# Designing a minibinder for a Spirosoma META domain-containing protein

Target, a META domain-containing protein from Spirosoma: MKSLLFALSCVLLVSQCKPSAPKLDPKIARLVGTWVLEKPDSAAGSTVTFALDMANPPHDITSFDLQGQSVQTSYVGRMYATIDGTMQFQQISQTAKSGSDQTDPSVSQSYLVKLGSVARYEQLTDSTLRLYFGRPRSGVLSYKIRR

Starting binder: QKKEFIKSIEFVLKALKKVKNPKELKELVEELNDFFEKYGDEIGGNFEEKLQFILNLFTKDADYRDEETKFRKLLRYLKRLGEDILEFLKKENQ

The two are predicted to dock like this:
Amino acid sequence: MKSLLFALSCVLLVSQCKPSAPKLDPKIARLVGTWVLEKPDSAAGSTVTFALDMANPPHDITSFDLQGQSVQTSYVGRMYATIDGTMQFQQISQTAKSGSDQTDPSVSQSYLVKLGSVARYEQLTDSTLRLYFGRPRSGVLSYKIRR
Amino acid sequence: QKKEFIKSIEFVLKALKKVKNPKELKELVEELNDFFEKYGDEIGGNFEEKLQFILNLFTKDADYRDEETKFRKLLRYLKRLGEDILEFLKKENQ
Repeated sequence: MKSLLFALSCVLLVSQCKPSAPKLDPKIARLVGTWVLEKPDSAAGSTVTFALDMANPPHDITSFDLQGQSVQTSYVGRMYATIDGTMQFQQISQTAKSGSDQTDPSVSQSYLVKLGSVARYEQLTDSTLRLYFGRPRSGVLSYKIRR
Repeated sequence: QKKEFIKSIEFVLKALKKVKNPKELKELVEELNDFFEKYGDEIGGNFEEKLQFILNLFTKDADYRDEETKFRKLLRYLKRLGEDILEFLKKENQ
């Protein structure tokens, strides 16, 4: 009886070691947070929030949940990034259809198409973020951190 | 079934040790992607999205300046992804 309870305690301790929790590179960690678009002016004020997905090991390719707002459009999705500056957005989806989306959808749709085309990122400072889309980086989304 | 997927991942990881060029690596990634299209719904996690990330670097990435550097990074990415999938699946077999 006592040896069975001791074995259970040992199993729990091993589970707490989290063998798949490697150190997170500071460059990746700085992506966490809410970013506010400054350029292009047409969608300025749009936001994207990156939250680290700790359910998946942050090896090489780090997973993030995202949510954001552009004009009257809310959106969610997934983002993946590497320390060498590669980034991709996947599964961007908007909220359920509403009448407001039909009244002025063009600005938010243009922004979301550009966001879905992002291939690289660059952090010029810990408070600025550039996302590059198009070939060979024909466009940029410029953000500033919202603390 | 999970056991068949585990064997497929183990095969891919073994094959990765012998990959010598980007074309062979792309073929392995595409083979794994085909398996995910067939069985991905039965497997938890978001591993398919990471595989799609890797596949997009082969097919749509024009920003790599050096093909050898790209090859080495993609090989590491795929190996690590395969190891993570195996760890996940073996925990669920318990």

All structures and binding outcomes here are computer predictions, not measurements.

## 1. K50->S

Does the K50->S variant show enhanced affinity over the incumbent, the best design so far (here the starting binder)?

Prediction: No, greatly diminished. In helix 3, the binder's K50 hydrogen-bonds to the backbone of target P57 and I61 and rests against target Y80. With serine, the complex cannot be modelled reliably. The lysine's reach or charge probably matters.

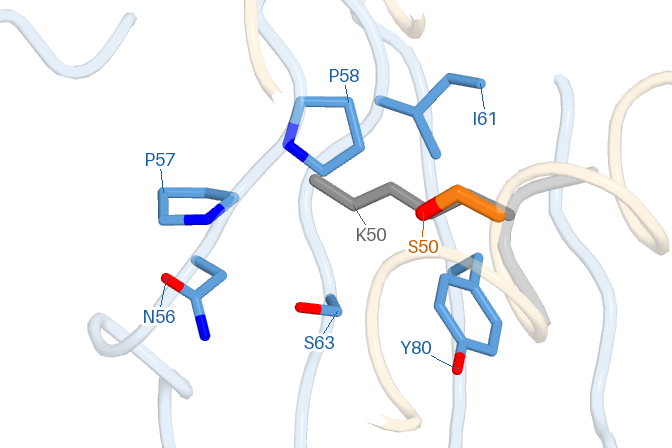
K50->S near target P57, I61 and Y80, with the old side chain gray, the new one orange and target residues blue. The close-ups each come from a single predicted structure, whose polar contacts are dashed; the text counts only contacts that most of the models share.

## 2. K50->R

Is the K50->R variant a stronger binder?

Prediction: No, it binds about as well, and lysine stays. Arginine trades the lysine's contacts for packing against target P58. Binder I54 also leaves target I61, and binder D84 loses its hydrogen bond to target H59. Since arginine is tolerated and serine is not, length and positive charge may matter more than particular bonds.

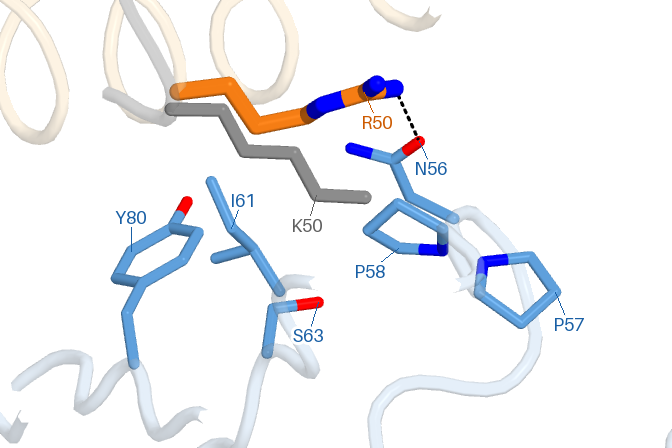
K50->R beside target P57, P58, I61 and Y80.

## 3. N46->D

Would the N46->D variant outcompete the incumbent for the target?

Prediction: Yes, plausibly it would, and it becomes the incumbent. This loop asparagine hydrogen-bonds to target D53 and N56. Aspartate keeps a backbone bond to target N56, and adds hydrogen bonds to target S63 and Y80 and a salt bridge with R78. These gains seem to outweigh repulsion from the target's nearby D53.

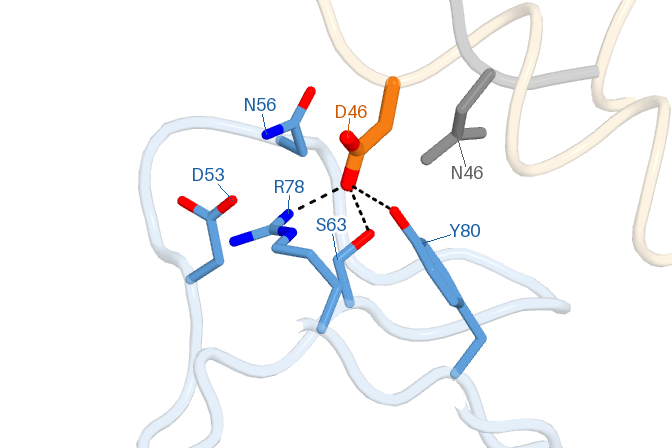
N46->D among target D53, N56, S63, R78 and Y80.

## 4. D63->Q

Up, down or flat: how does D63->Q affect binding?

Prediction: Flat, so aspartate stays. The binder's loop residue D63 forms salt bridges with target R120 and R137. Neutral glutamine loses both but still lies against R120, suggesting that these charge pairs contribute little.

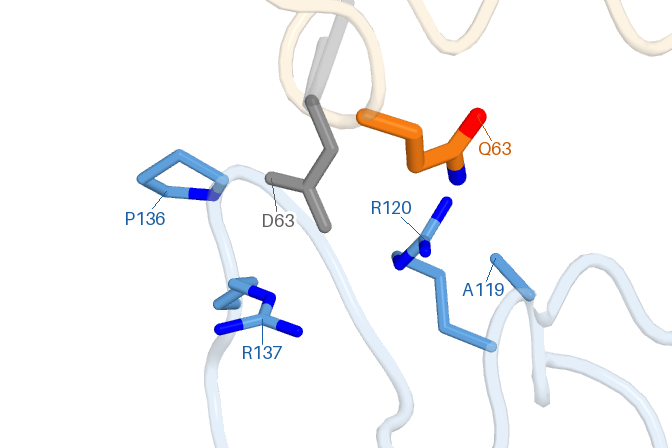
D63->Q near target R120 and R137.

## 5. E49->G and L75->K

Do E49->G and L75->K together favour or disfavour binding?

Prediction: They favour it, and both carry forward. Glycine in helix 3 gives up the glutamate's contacts with target Y80 and Q91, keeping the backbone hydrogen bond to Q90. Position 75, in helix 4, makes no lasting target contact with either residue. The contacts do not explain the gain, and neither mutation can be credited alone.

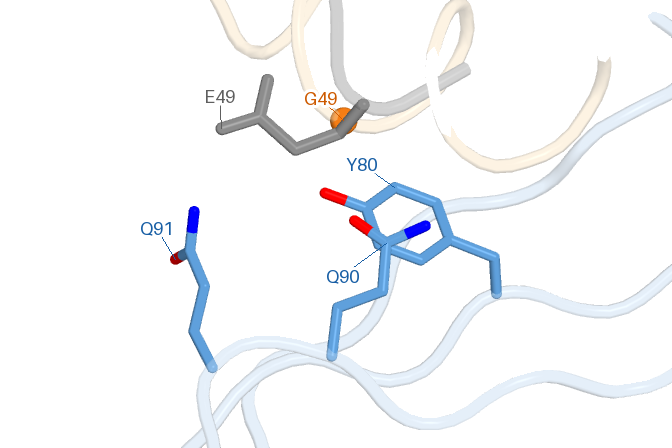
E49->G beside target Y80, Q90 and Q91.

## 6. N56->D and Y77->N

Does the variant with N56->D and Y77->N show enhanced affinity?

Prediction: No, greatly diminished. Binder position 56, in helix 3, keeps its hydrogen bond and packing with target Q88. In helix 4, Y77 lies against target D60 and I61 and hydrogen-bonds to target D84, whereas asparagine retains only I61. Binder F53 also loses its backbone bond to Q88. Removing the ring may be costly, though the new charge could contribute.

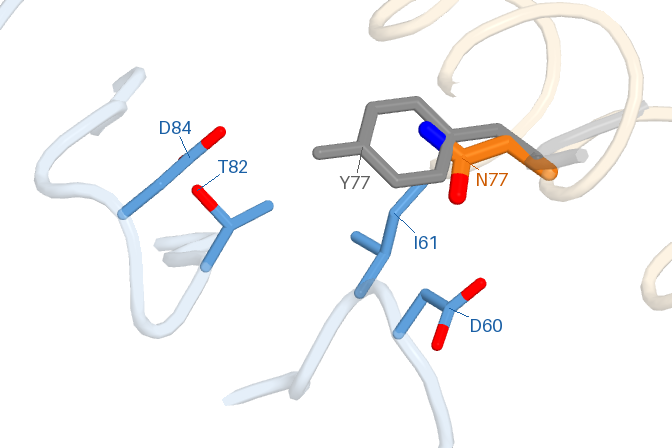
Y77->N near target D60, I61, T82 and D84.

## 7. K50->Q and F53->Y

Is the variant with K50->Q and F53->Y a stronger binder?

Prediction: No, it is much weaker. Glutamine touches only target Y80, losing the lysine's bonds to the target backbone. In helix 3, F53 nestles among target I61, Y80, T82, T86 and Q88. Tyrosine keeps these contacts, reaches M87 and hydrogen-bonds to T86. Losing the charge at binder position 50 would fit the earlier trials, but burying a hydroxyl could also carry a cost.

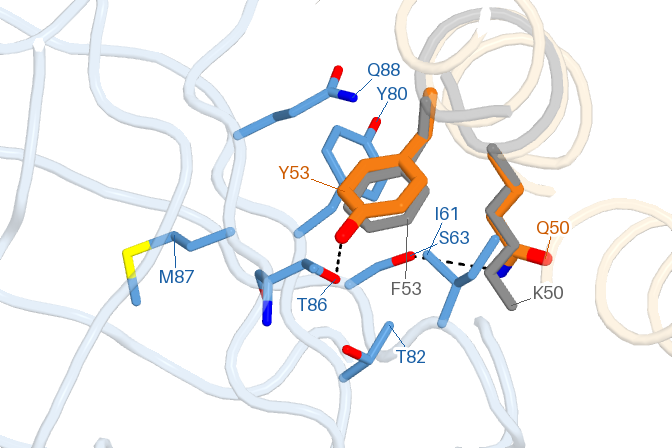
F53->Y and K50->Q with target I61, Y80, T82, T86 and Q88.

## 8. D46->A and F53->S

Would the variant with D46->A and F53->S outcompete the incumbent?

Prediction: No, plausibly it would lose by a wide margin. Alanine only rests against target N56, giving up the R78 salt bridge and Y80 hydrogen bond. Serine hydrogen-bonds to target Q88 and Q90 but loses all the phenyl ring's packing. Either loss could account for the drop.

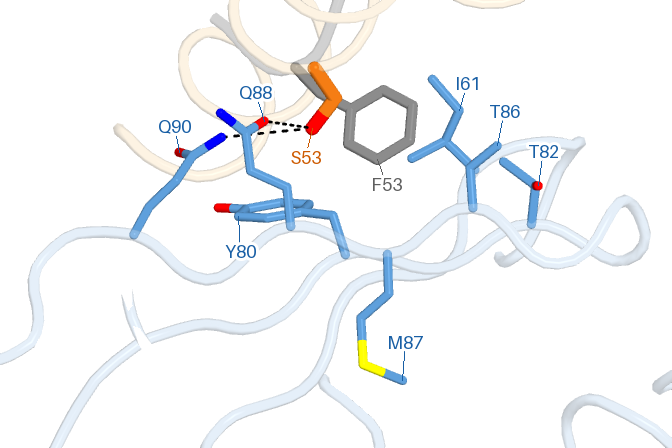
F53->S among target I61, Y80, T82, T86, Q88 and Q90.

## 9. D63->E and D84->R

Up, down or flat: how do D63->E and D84->R affect binding?

Prediction: Down. Glutamate leaves target R120 for P136. In helix 4, arginine still touches target H59 but loses the aspartate's hydrogen bond, and binder R76 stops packing against target D60. Since position 63 tolerates glutamine, the arginine is a reasonable suspect, though it is not tested alone.

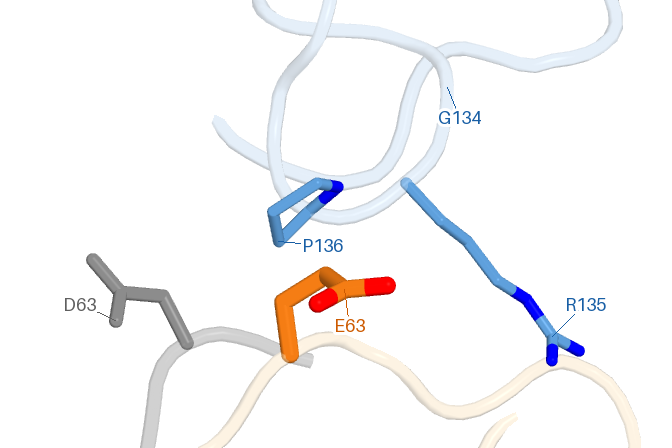
D63->E near target G134, R135 and P136, with the old binder laid onto the new pose.

## 10. F53->T and R76->H

Do F53->T and R76->H together favour or disfavour binding?

Prediction: They strongly disfavour it. Threonine still touches target I61, Y80 and Q88 but no longer reaches T82 or T86. In helix 4, histidine replaces the arginine's salt bridge to target D60 with a hydrogen bond. Poorer filling of the surface and weaker charge pairing may both contribute.

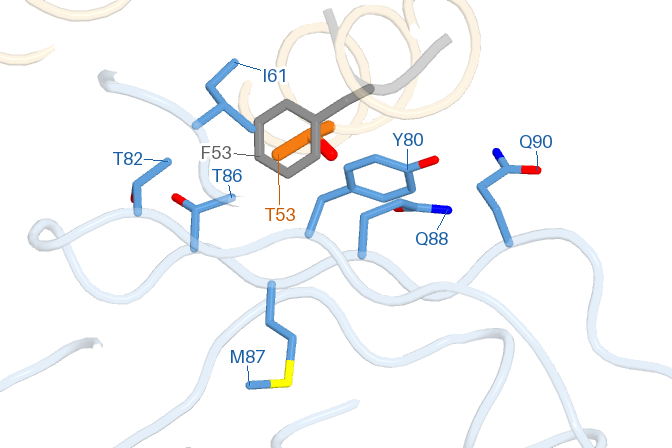
F53->T among target I61, Y80, T82, T86 and Q88.

## 11. Q52->K and N56->F

Does the variant with Q52->K and N56->F show enhanced affinity?

Prediction: Yes, enhanced, and both helix 3 mutations join the incumbent. Q52 rests against target Q90, while lysine only grazes Q88 and Q90. Phenylalanine gives up the hydrogen bond to target Q88 but lies across Q88 and A119. Binder A62 gains a backbone bond to target R120, while binder D63 loses its salt bridge there. Broader nonpolar packing may explain the gain, though the two mutations are not separated.

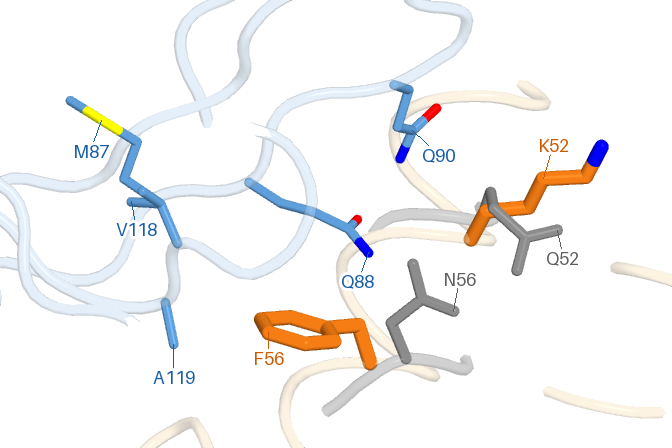
N56->F and Q52->K beside target Q88, Q90 and A119.

## 12. Y64->E and T69->W

Is the variant with Y64->E and T69->W a stronger binder?

Prediction: No, it is weaker. The loop tyrosine just brushes target T86, whereas glutamate forms a salt bridge with target R137. In helix 4, T69 has no lasting target contact, but tryptophan reaches target D84. Binder A62 loses its bond to target R120, which may offset these additions.

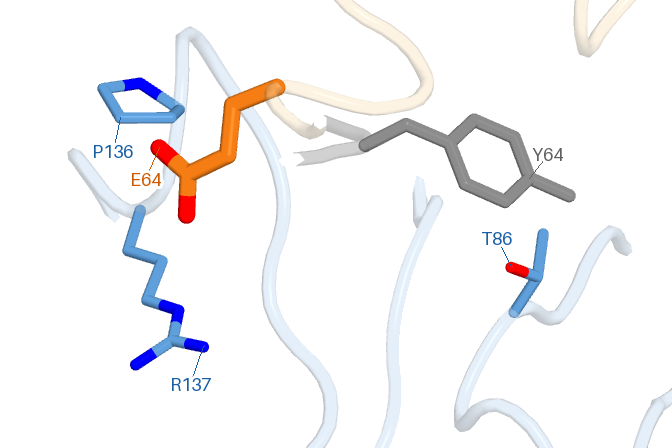
Y64->E near target T86, P136 and R137.

## 13. T69->W

Would the T69->W variant outcompete the incumbent?

Prediction: No, plausibly it would lose. Tryptophan again touches target D84, which threonine does not, and binder Y77 regains contact with target I61. This mutation alone could therefore explain the previous drop. The contacts give no clear cause, though a bulky ring may be a poor neighbour for an aspartate.

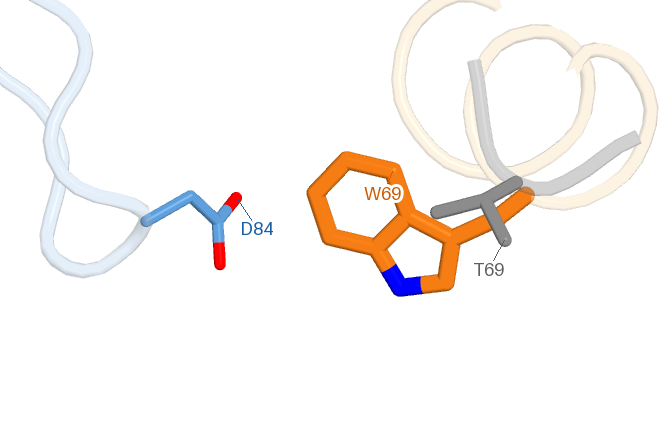
T69->W beside target D84.

## 14. K52->A and R76->W

Up, down or flat: how do K52->A and R76->W affect binding?

Prediction: Down. Alanine, like lysine, only skims target Q88 and Q90. Tryptophan packs against and hydrogen-bonds to target D60 but cannot form the arginine's salt bridge. Binder R80 pairs with D60 instead, and binder K50 loses its bond to the target's I61 backbone. As with histidine, losing the charge at position 76 may be part of the cost.

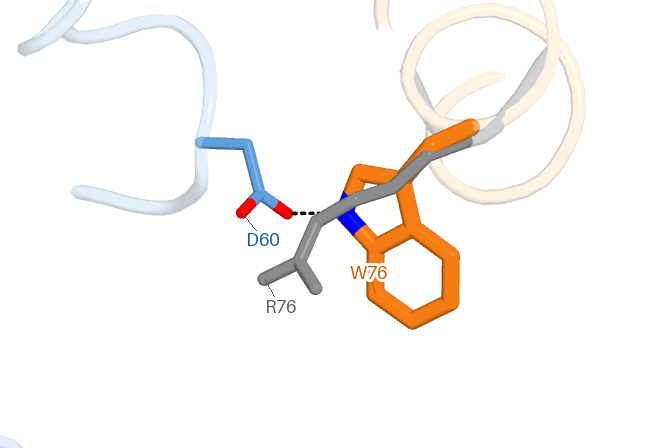
R76->W beside target D60.

## 15. Q1->P and K70->Y

Do Q1->P and K70->Y together favour or disfavour binding?

Prediction: They disfavour it. Neither N-terminal residue contacts the target steadily, and in helix 4 tyrosine only grazes target R120, where lysine has no lasting contact. The effect may be indirect: binder R65 approaches the similarly charged target R137, and binder A62 loses its bond to target R120.

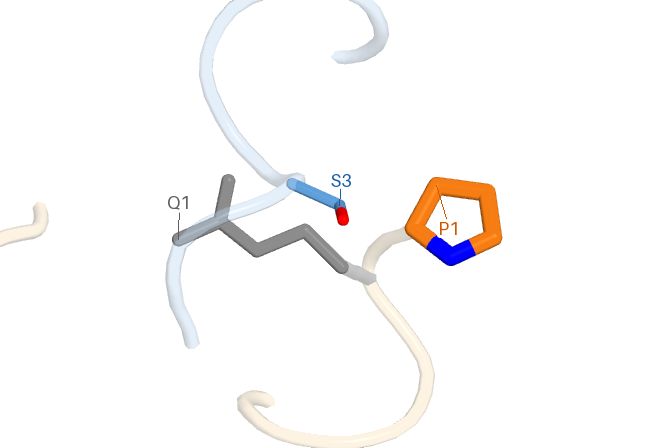
Q1->P near target S3, with the old binder laid onto the new pose.

## The final design

The best design comes from trial 11 and carries N46->D, E49->G, Q52->K, N56->F and L75->K. It is predicted to bind far better than the starting binder, with a confidently modelled interface.

Final binder: QKKEFIKSIEFVLKALKKVKNPKELKELVEELNDFFEKYGDEIGGDFEGKLKFILFLFTKDADYRDEETKFRKLKRYLKRLGEDILEFLKKENQ

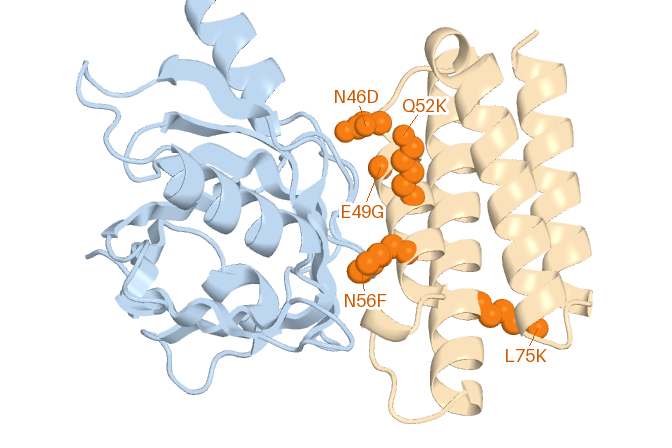
The final complex, with the target pale blue, the binder pale orange and side chains that differ from the start as orange spheres.

## What this target wants

The predictions favour an aspartate at binder position 46, facing target R78, and a long, positive side chain at 50, near the target's P57 to I61 loop. They also favour phenylalanine at 53, against target I61, Y80 and T82 through Q88. Every replacement there fares far worse, although each comes with a second mutation. Glycine at 49 and phenylalanine at 56, the latter covering target Q88 and A119, each belong to a favourable pair.

On helix 4, the modelled interface pairs binder K73 and R76 with target D84 and D60, respectively. Binder Y77 touches both, and binder D84 hydrogen-bonds to target H59. The charge at binder position 63 appears dispensable.

The predictions argue against tryptophan at binder position 69 and serine at 50 and, less directly, against shrinking F53 or Y77 or removing the charge of R76. Extra contacts alone do not ensure better predicted binding.